# Nanobody design against a Bacillota phage protein

The target is a phage protein from Bacillota.

Target sequence: MEIQVDKTLNMVDKIVNNITVDLNDEMQRQILAGYIFGVLNGLAYEESVSALDVKAIMIRIAIEKLNYETKAATELVDFLIESTKKEFHPTMNAIIHRGISAYYLYLEEKYADIRTDFTDIITVIKSS

Starting nanobody, numbered sequentially along the chain: QVQLQESGGGLVQAGGSLRLSCAASGSISDNYTMGWYRQAPGKQRELVAVIMNRFTVYADSVKGRFTISRDNAKNTVYLQMDSLRPEDTAVYYCNAQKLASPDDNYWGQGTQVTVSS

Predicted starting complex, target first:
């Protein structure tokens, strides 16, 4: 099944508009990238979207919404794909799984819960 | 460049406890996930536990028995291992990985833990 690009980009905008993140903080940007990748995997599971299409749209999101340059975006997404294996990077794996759960919160329009979830991740992972 | 040195391994009877330490050179600050993997003879290396600031992940086989902690002032990560079982016998490796950076992944030399029945 071909991914609905406009629908997917609109979903990501709605989620990002409901959270607080500092994209100039590289750790926060990387956490958001993993979270969004998780959201895309939730959508892909429910809508039977191929892994190749998920990779392509995530690279586009990294460039257009997260301000990665093209080479960095590709390297990031390859790292995120590897992180679907818990043993590869347990922290990023956990972030991705929180993003998968966030997709279902999105379907229920529970944006306040998404905001709390993302803020909790930042608070726990990032030292002050 | 990061160097990791494990200590605290040894021989212990089943039901006993050990505390592993991993001292890191340089500033392994808030952007590294640190933790422990283990490898038993003839088996692949497996996750035991990791910590990043206050975030922790444990393998299911060690939940409730092992506790990971970090002392940022000493650049040291600890693994408290309680209720040890013979199947916990392995070489335990300290690991430090940056978030989303495959080139910043460092391993210690390992410390042997042997749990006798």
């Amino acid at each position: 099944m071909e991914i609905q690009v406009d629908k997917t980009l609109n979903m990501v905008d709605k989620i990002v508009n409901n959270i607080t993140v500092d994209l100039n903080d590289e750790m926060q940007r990387q956490i958001l990238a993993g979270y969004i990748f998780g959201v895309l995997n939730g959508l892909a599971y429910e809508e039977s979207v191929s892994a190749l299409d998920v990779k392509a749209i995530m690279i586009r999101i990294a460039i257009e919404k997260l301000n990665y340059e093209t080479k960095a975006a590709t390297e990031l997404v390859d790292f995120l794909i590897e992180s679907t294996k818990k043993e590869f990077h347990p922290t990023m794996n956990a972030i991705i799984h929180r993003g998968i759960s966030a997709y279902y919160l999105y379907l229920e329009e529970k944006y306040a819960d998404i905001r709390t979830d993302f803020t909790d991740i930042i608070t726990v992972i990032k030292s002050s | 460049q990061v160097q990791l040195q494990e200590s605290g391994g040894g021989l212990v009877q089943a039901g006993g406890s050990l505390r592993l330490s991993c001292a890191a050179s340089g500033s392994i600050s808030d952007n590294y996930t640190m933790g422990w993997y283990r490898q038993a003879p003839g088996k692949q290396r497996e996750l035991v536990a990791v910590i990043m600031n206050r975030f922790t992940v444990y393998a299911d086989s060690v939940k409730g028995r092992f506790t990971i902690s970090r002392d940022n002032a000493k650049n040291t990560v600890y693994l408290q291992m309680d209720s040890l079982r013979p199947e916990d016998t392995a070489v335990y490796y300290c690991n430090a990985q940056k978030l989303a950076s495959p080139d910043d992944n460092y391993w210690g030399q390992g410390t042997q833990v042997t749990v006798s029945s």

All structures and outcomes here are a model's predictions, plausible but not verified by measurement.

## CDR3 and CDR2 at the target's helices

Q: Trial 1 is A100V/S101R, in CDR3. Binder A100 touches target Q30 and F79, while S101 grazes F79. What is the predicted consequence for binding?

A: Decline, and a large one. V100 meets target E26, M27 and Q30, and R101 forms a salt bridge with target E75, but binder L99 loses Q30. The new contacts look reasonable and do not explain the drop. The starting design remains the incumbent, the best so far.

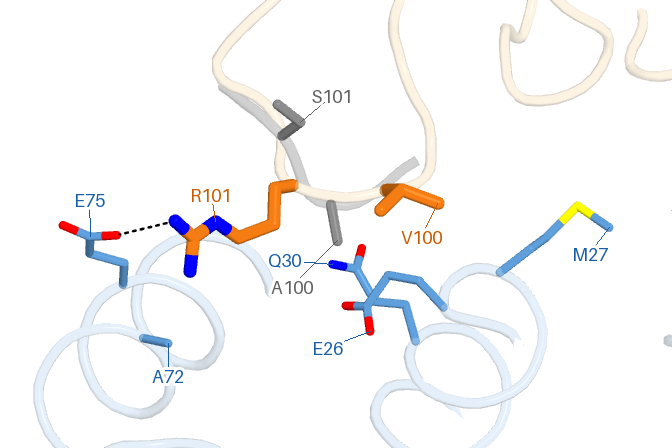
A100V/S101R near target E26, M27, Q30 and E75, with the old binder laid onto the new pose; old side chains are gray, new ones orange and target residues blue. In every panel, a dashed line is a polar contact in that particular model; the text counts only contacts that most of the models share.

Q: Trial 2 is M52L/N53G, in CDR2. Binder M52 rests against target T91 and I125. N53 hydrogen-bonds to the backbone of target V124 and K126 and touches I125 and S127. Can you tell me whether predicted binding gets worse or better?

A: Better, most likely, and this becomes the incumbent. L52 keeps the methionine's partners, while G53 only brushes the target. Binder R54 gains target S127 as D30 loses its hydrogen bond there, and the backbone of binder Y58 bonds to target K86. Glycine may relax the turn, or leucine may fit more snugly; the trial cannot separate them.

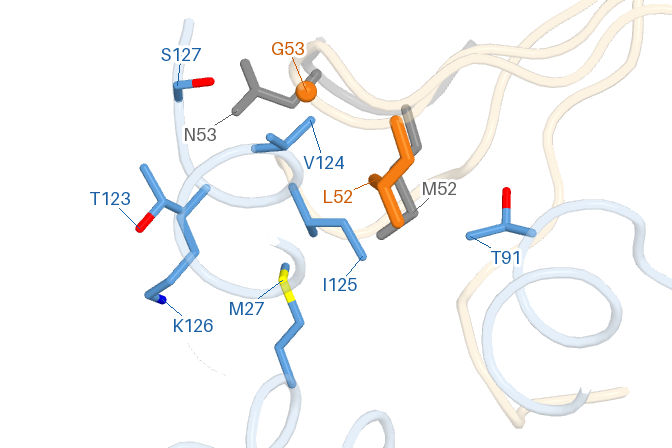
M52L/N53G with target T91 and the stretch from T123 to S127.

Q: Trial 3 is F55Y/S101D. Binder F55, in CDR2, lies against target T91, A94, V124 and I125, and S101 grazes F79. Is modelled binding lower or higher afterwards?

A: Lower, so neither edit stays. Y55 loses target T91 but keeps the rest, and D101 still only skims F79. A hydroxyl may suit this largely nonpolar patch poorly, though the added charge at 101 could also be responsible.

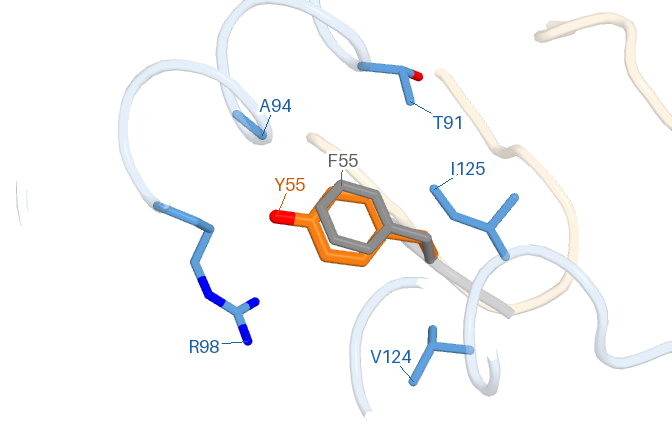
F55Y with target T91, A94, R98, V124 and I125.

## CDR1 and CDR3 around target H89 and T91

Q: Trial 4 is T33S, in CDR1. Binder T33 both presses against target T91 and hydrogen-bonds to it. Quick question: does the edit improve predicted binding?

A: Yes, predicted binding goes up, and S33 joins the incumbent. Serine keeps the hydrogen bond without the packing, and binder Q97 gains a hydrogen bond to the backbone of target F88. The hydroxyl seems to be the useful part, and threonine's methyl group may have crowded the site.

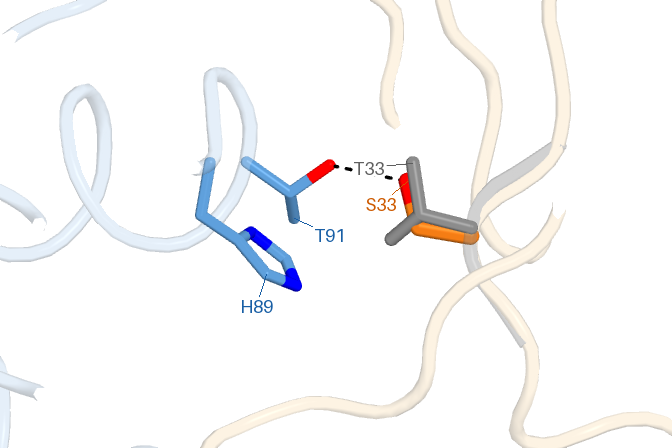
T33S with target H89 and T91.

Q: Trial 5 is Y58I/K98S/A100L/S101N. The backbones of binder Y58 and K98 hydrogen-bond to target K86 and H89, respectively. A100 touches target Q30 and F79, and S101 grazes F79. Is this variant expected to bind worse?

A: No, better, and all four edits enter the incumbent. L100 lies against target E26, M27 and Q30, with a backbone hydrogen bond to Q30. S98 keeps the H89 bond, I58 only brushes K86, and N101 has no lasting contact. Binder L99 trades packing with target Q30 and T91 for M27, and P102 gains target F88.

Leucine's reach along the helix may help, but no edit can be credited alone. V100 met the same three residues in trial 1, so touching them is not enough.

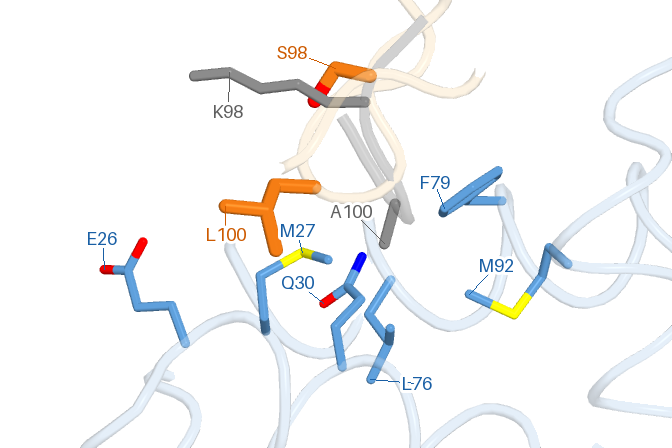
A100L and K98S with target E26, M27, Q30, L76, F79 and M92.

## The hydrophobic contacts of CDR3 and CDR2

Q: Trial 6 is S98G/L99V. Binder S98 bonds through its backbone to target H89. L99 nestles among target M27, I31, M92 and I95, and its backbone bonds to Q30. What is the predicted effect on binding?

A: Decline, a steep one, and the incumbent stands. G98 keeps the H89 bond, but V99 touches only target M27 and Q30. Valine is probably too short to fill the hydrophobic pocket, and glycine may also loosen the loop.

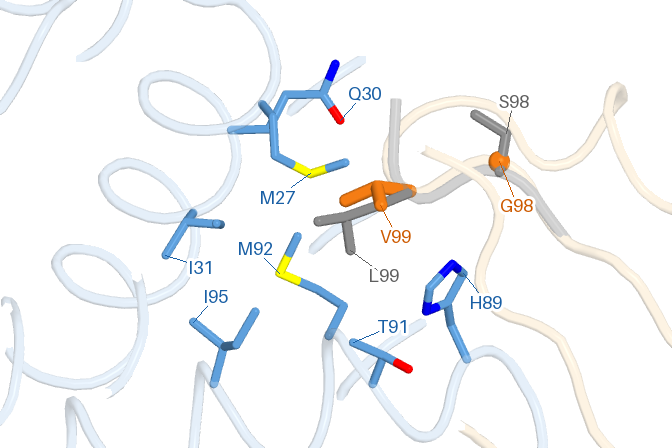
S98G/L99V with target M27, Q30, I31, H89, T91, M92 and I95.

Q: Trial 7 is F55I. The ring of binder F55 spans target T91, A94, V124 and I125. Does the model have binding getting worse or better?

A: Much worse, most likely, so F55 stays. I55 reaches only target V124 and I125. Farther away, binder L47 loses its backbone hydrogen bond to target E87, and P102 loses F88. Being nonpolar is apparently insufficient here: the broad ring seems needed to bridge the two target helices.

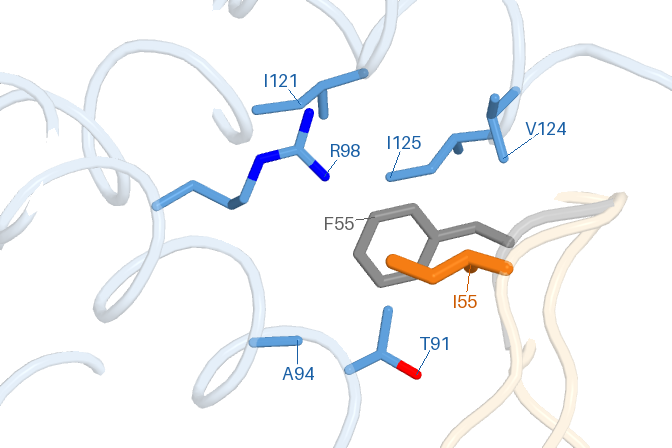
F55I with target T91, A94, R98, I121, V124 and I125.

Q: Trial 8 is N31T/G53M/R54K/F55A. Binder N31 touches target M27, and G53 skims target V124, I125 and S127. R54 touches S127 and shares a backbone hydrogen bond with V124, while F55 covers its patch from T91 to I125. Is predicted binding lower or higher after these edits?

A: Far lower, and all are dropped. The model cannot place this binder reliably, so there are no new contacts to read. Removing the F55 ring is a plausible cause given trial 7, but the other edits may contribute.

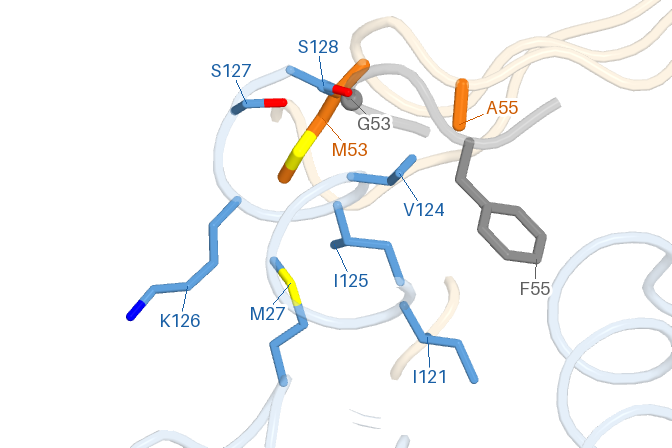
F55A and G53M with target M27, I121 and V124 through S128.

## Along the target's K86 to M92 stretch

Q: Trial 9 is S33R. Binder S33 hydrogen-bonds to target T91. Quick question: is the binder predicted to hold the target better?

A: No, it is predicted to bind far worse, and S33 stays. No trustworthy bound arrangement emerges. Since serine also outdid threonine, the likely reading is that this site has little room, certainly for something as long as arginine.

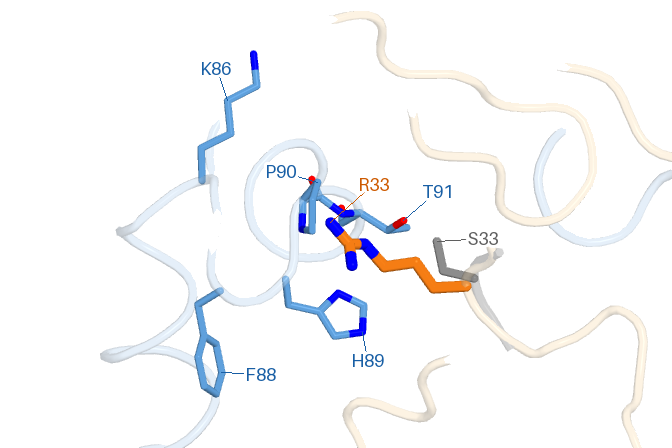
S33R laid onto the earlier design's pose, with target K86, F88, H89, P90 and T91.

Q: Trial 10 is Q97Y/L99Y, in CDR3. Binder Q97 lies against target H89, and L99 fills the pocket of target M27, I31, M92 and I95. Is the variant expected to bind worse?

A: Yes, much worse, and it is set aside. Its position on the target is uncertain. Tyrosine may be too large and polar for the leucine's pocket, or a ring at 97 may crowd target H89.

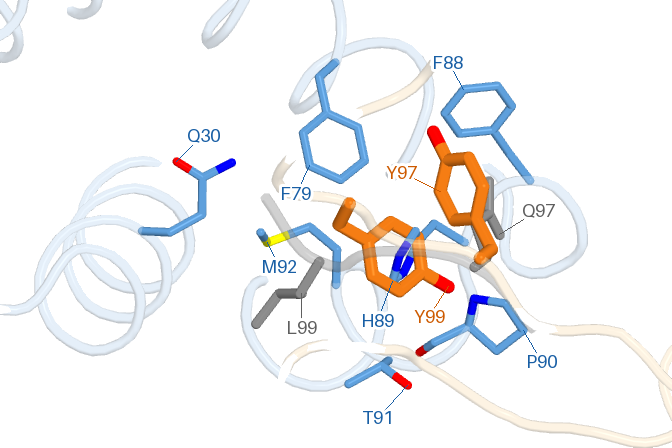
Q97Y/L99Y laid onto the earlier design's pose, with target Q30, F79 and F88 through M92.

Q: Trial 11 is V57G, in CDR2. Binder V57 sits against target P90. What verdict describes the computed change in binding?

A: Decline, by a wide margin, so V57 is kept. G57 makes no persistent contact. Binder F55 also loses target I125, L47 its bond to target E87, and P102 its contact with target F88. Valine probably both covers the proline and steadies the strand that positions F55, and glycine would do neither well.

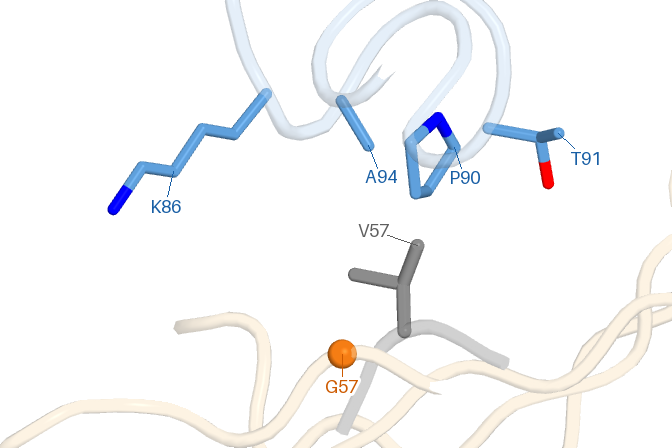
V57G with target K86, P90, T91 and A94.

## The CDR2 turn and the CDR3 loop

Q: Trial 12 is R54L/L99S. Binder R54 bonds backbone to backbone with target V124 and touches S127. L99 occupies the pocket beside target M92. Can you say whether modelled binding gets worse or better?

A: Far worse, most likely, and the incumbent holds. The model finds no convincing placement. Small, polar serine would leave the hydrophobic pocket unfilled, in line with trial 6, although R54L may share the blame.

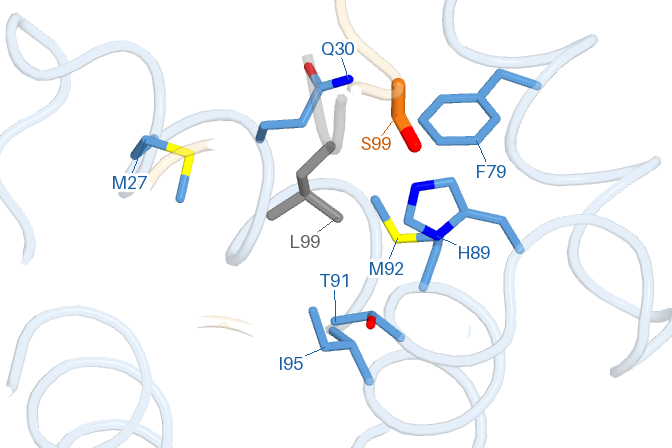
L99S laid onto the earlier design's pose, with target M27, Q30, F79, H89, T91, M92 and I95.

Q: Trial 13 is L52V/G53L/V57L/P102S. Binder L52 touches target T91 and I125, and G53 skims the stretch around I125. V57 meets target P90, and P102 lies against target F79 and F88. Is expected binding lower or higher afterwards?

A: Much lower, so none is carried forward. Without a dependable model of the complex, the cause is open. The edits could disturb CDR2's fit, and replacing proline could make CDR3 floppier.

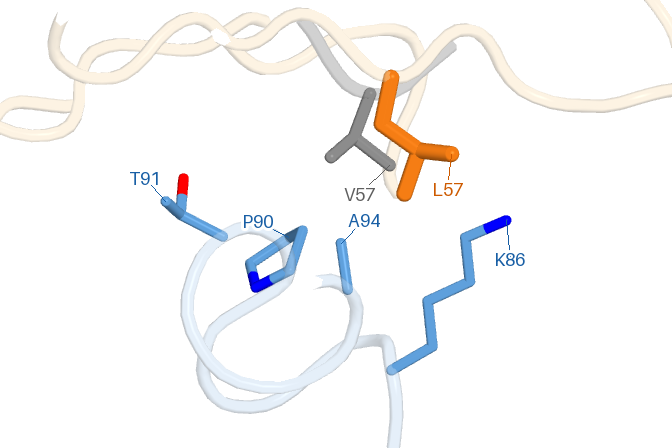
V57L laid onto the earlier design's pose, with target K86, P90, T91 and A94.

## The target's E26 to Q30 helix face

Q: Trial 14 is N31D, in CDR1. Binder N31 touches target M27. Quick question: does predicted binding improve?

A: No, it stays about the same, and the incumbent keeps N31. D31 still touches target M27, while binder L99 gains target H89 and P102 loses F88. The two side chains have similar shapes, and the charge seems to be tolerated here.

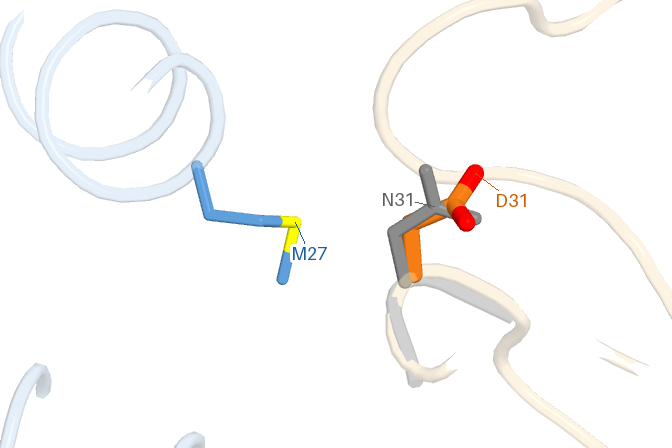
N31D with target M27.

Q: Trial 15 is L100D. Binder L100 lies along target E26, M27 and Q30, and its backbone bonds to Q30. Is this variant going to bind worse in the model?

A: Yes, far worse, so L100 stays. D100 only grazes those residues. Binder L99 also loses target M27 and I95, and P102 loses F88. Aspartate offers little nonpolar surface and may be repelled by target E26, unseating the neighbouring leucine as well.

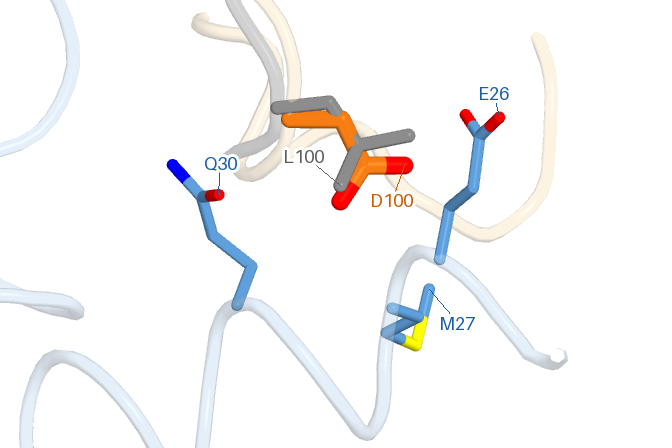
L100D with target E26, M27 and Q30.

Q: Trial 16 is L52R/G53V/Q97I/L100F. Binder L52 touches target T91 and I125, G53 skims the stretch around I125, Q97 meets H89, and L100 covers E26, M27 and Q30. What is the predicted consequence for binding?

A: Decline, a large one, and the edits are discarded. The binder has no reliable placement. Arginine beside nonpolar target I125 and a branched residue in the CDR2 turn are both suspects, but no edit is isolated.

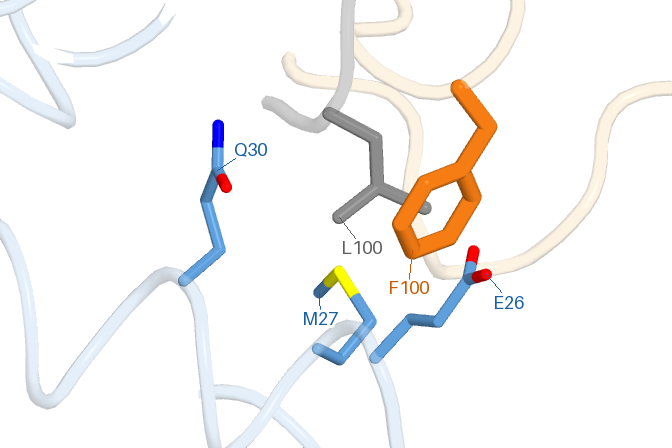
L100F laid onto the earlier design's pose, with target E26, M27 and Q30.

## The whole interface

The best design is the incumbent from trial 5, carrying T33S/M52L/N53G/Y58I/K98S/A100L/S101N. It is predicted to bind far better than the start, with a confidently modelled interface.

Final sequence: QVQLQESGGGLVQAGGSLRLSCAASGSISDNYSMGWYRQAPGKQRELVAVILGRFTVIADSVKGRFTISRDNAKNTVYLQMDSLRPEDTAVYYCNAQSLLNPDDNYWGQGTQVTVSS

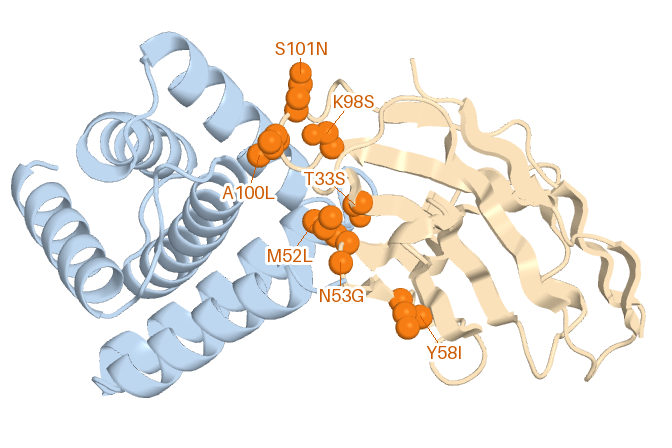
The final complex, with the target pale blue, the binder pale orange and side chains that differ from the start as orange spheres.

The predictions favor well-fitted nonpolar side chains at the core. Binder F55 supplies an aromatic ring across target T91, A94, V124 and I125, with L52 alongside. Binder V57 covers target P90, together with framework Y37, L47 and V50. In CDR3, L99 fills the pocket of target M27, I31, M92 and I95, and L100 lies along target E26, M27 and Q30. The case for L99 is less direct, because it was only changed alongside other residues.

Among polar contacts, the predictions favor a small hydroxyl at binder position 33, bonded to target T91. The best design also has backbone hydrogen bonds from binder R54, S98 and the two CDR3 leucines to target V124, H89 and Q30, respectively. Binder position 31 accepts asparagine or aspartate.

On the binder, the predictions argue against arginine at 33, isoleucine at 55, glycine at 57 and aspartate at 100, each tested singly. More tentatively, they discourage replacing L99 or giving G53 a bulky side chain.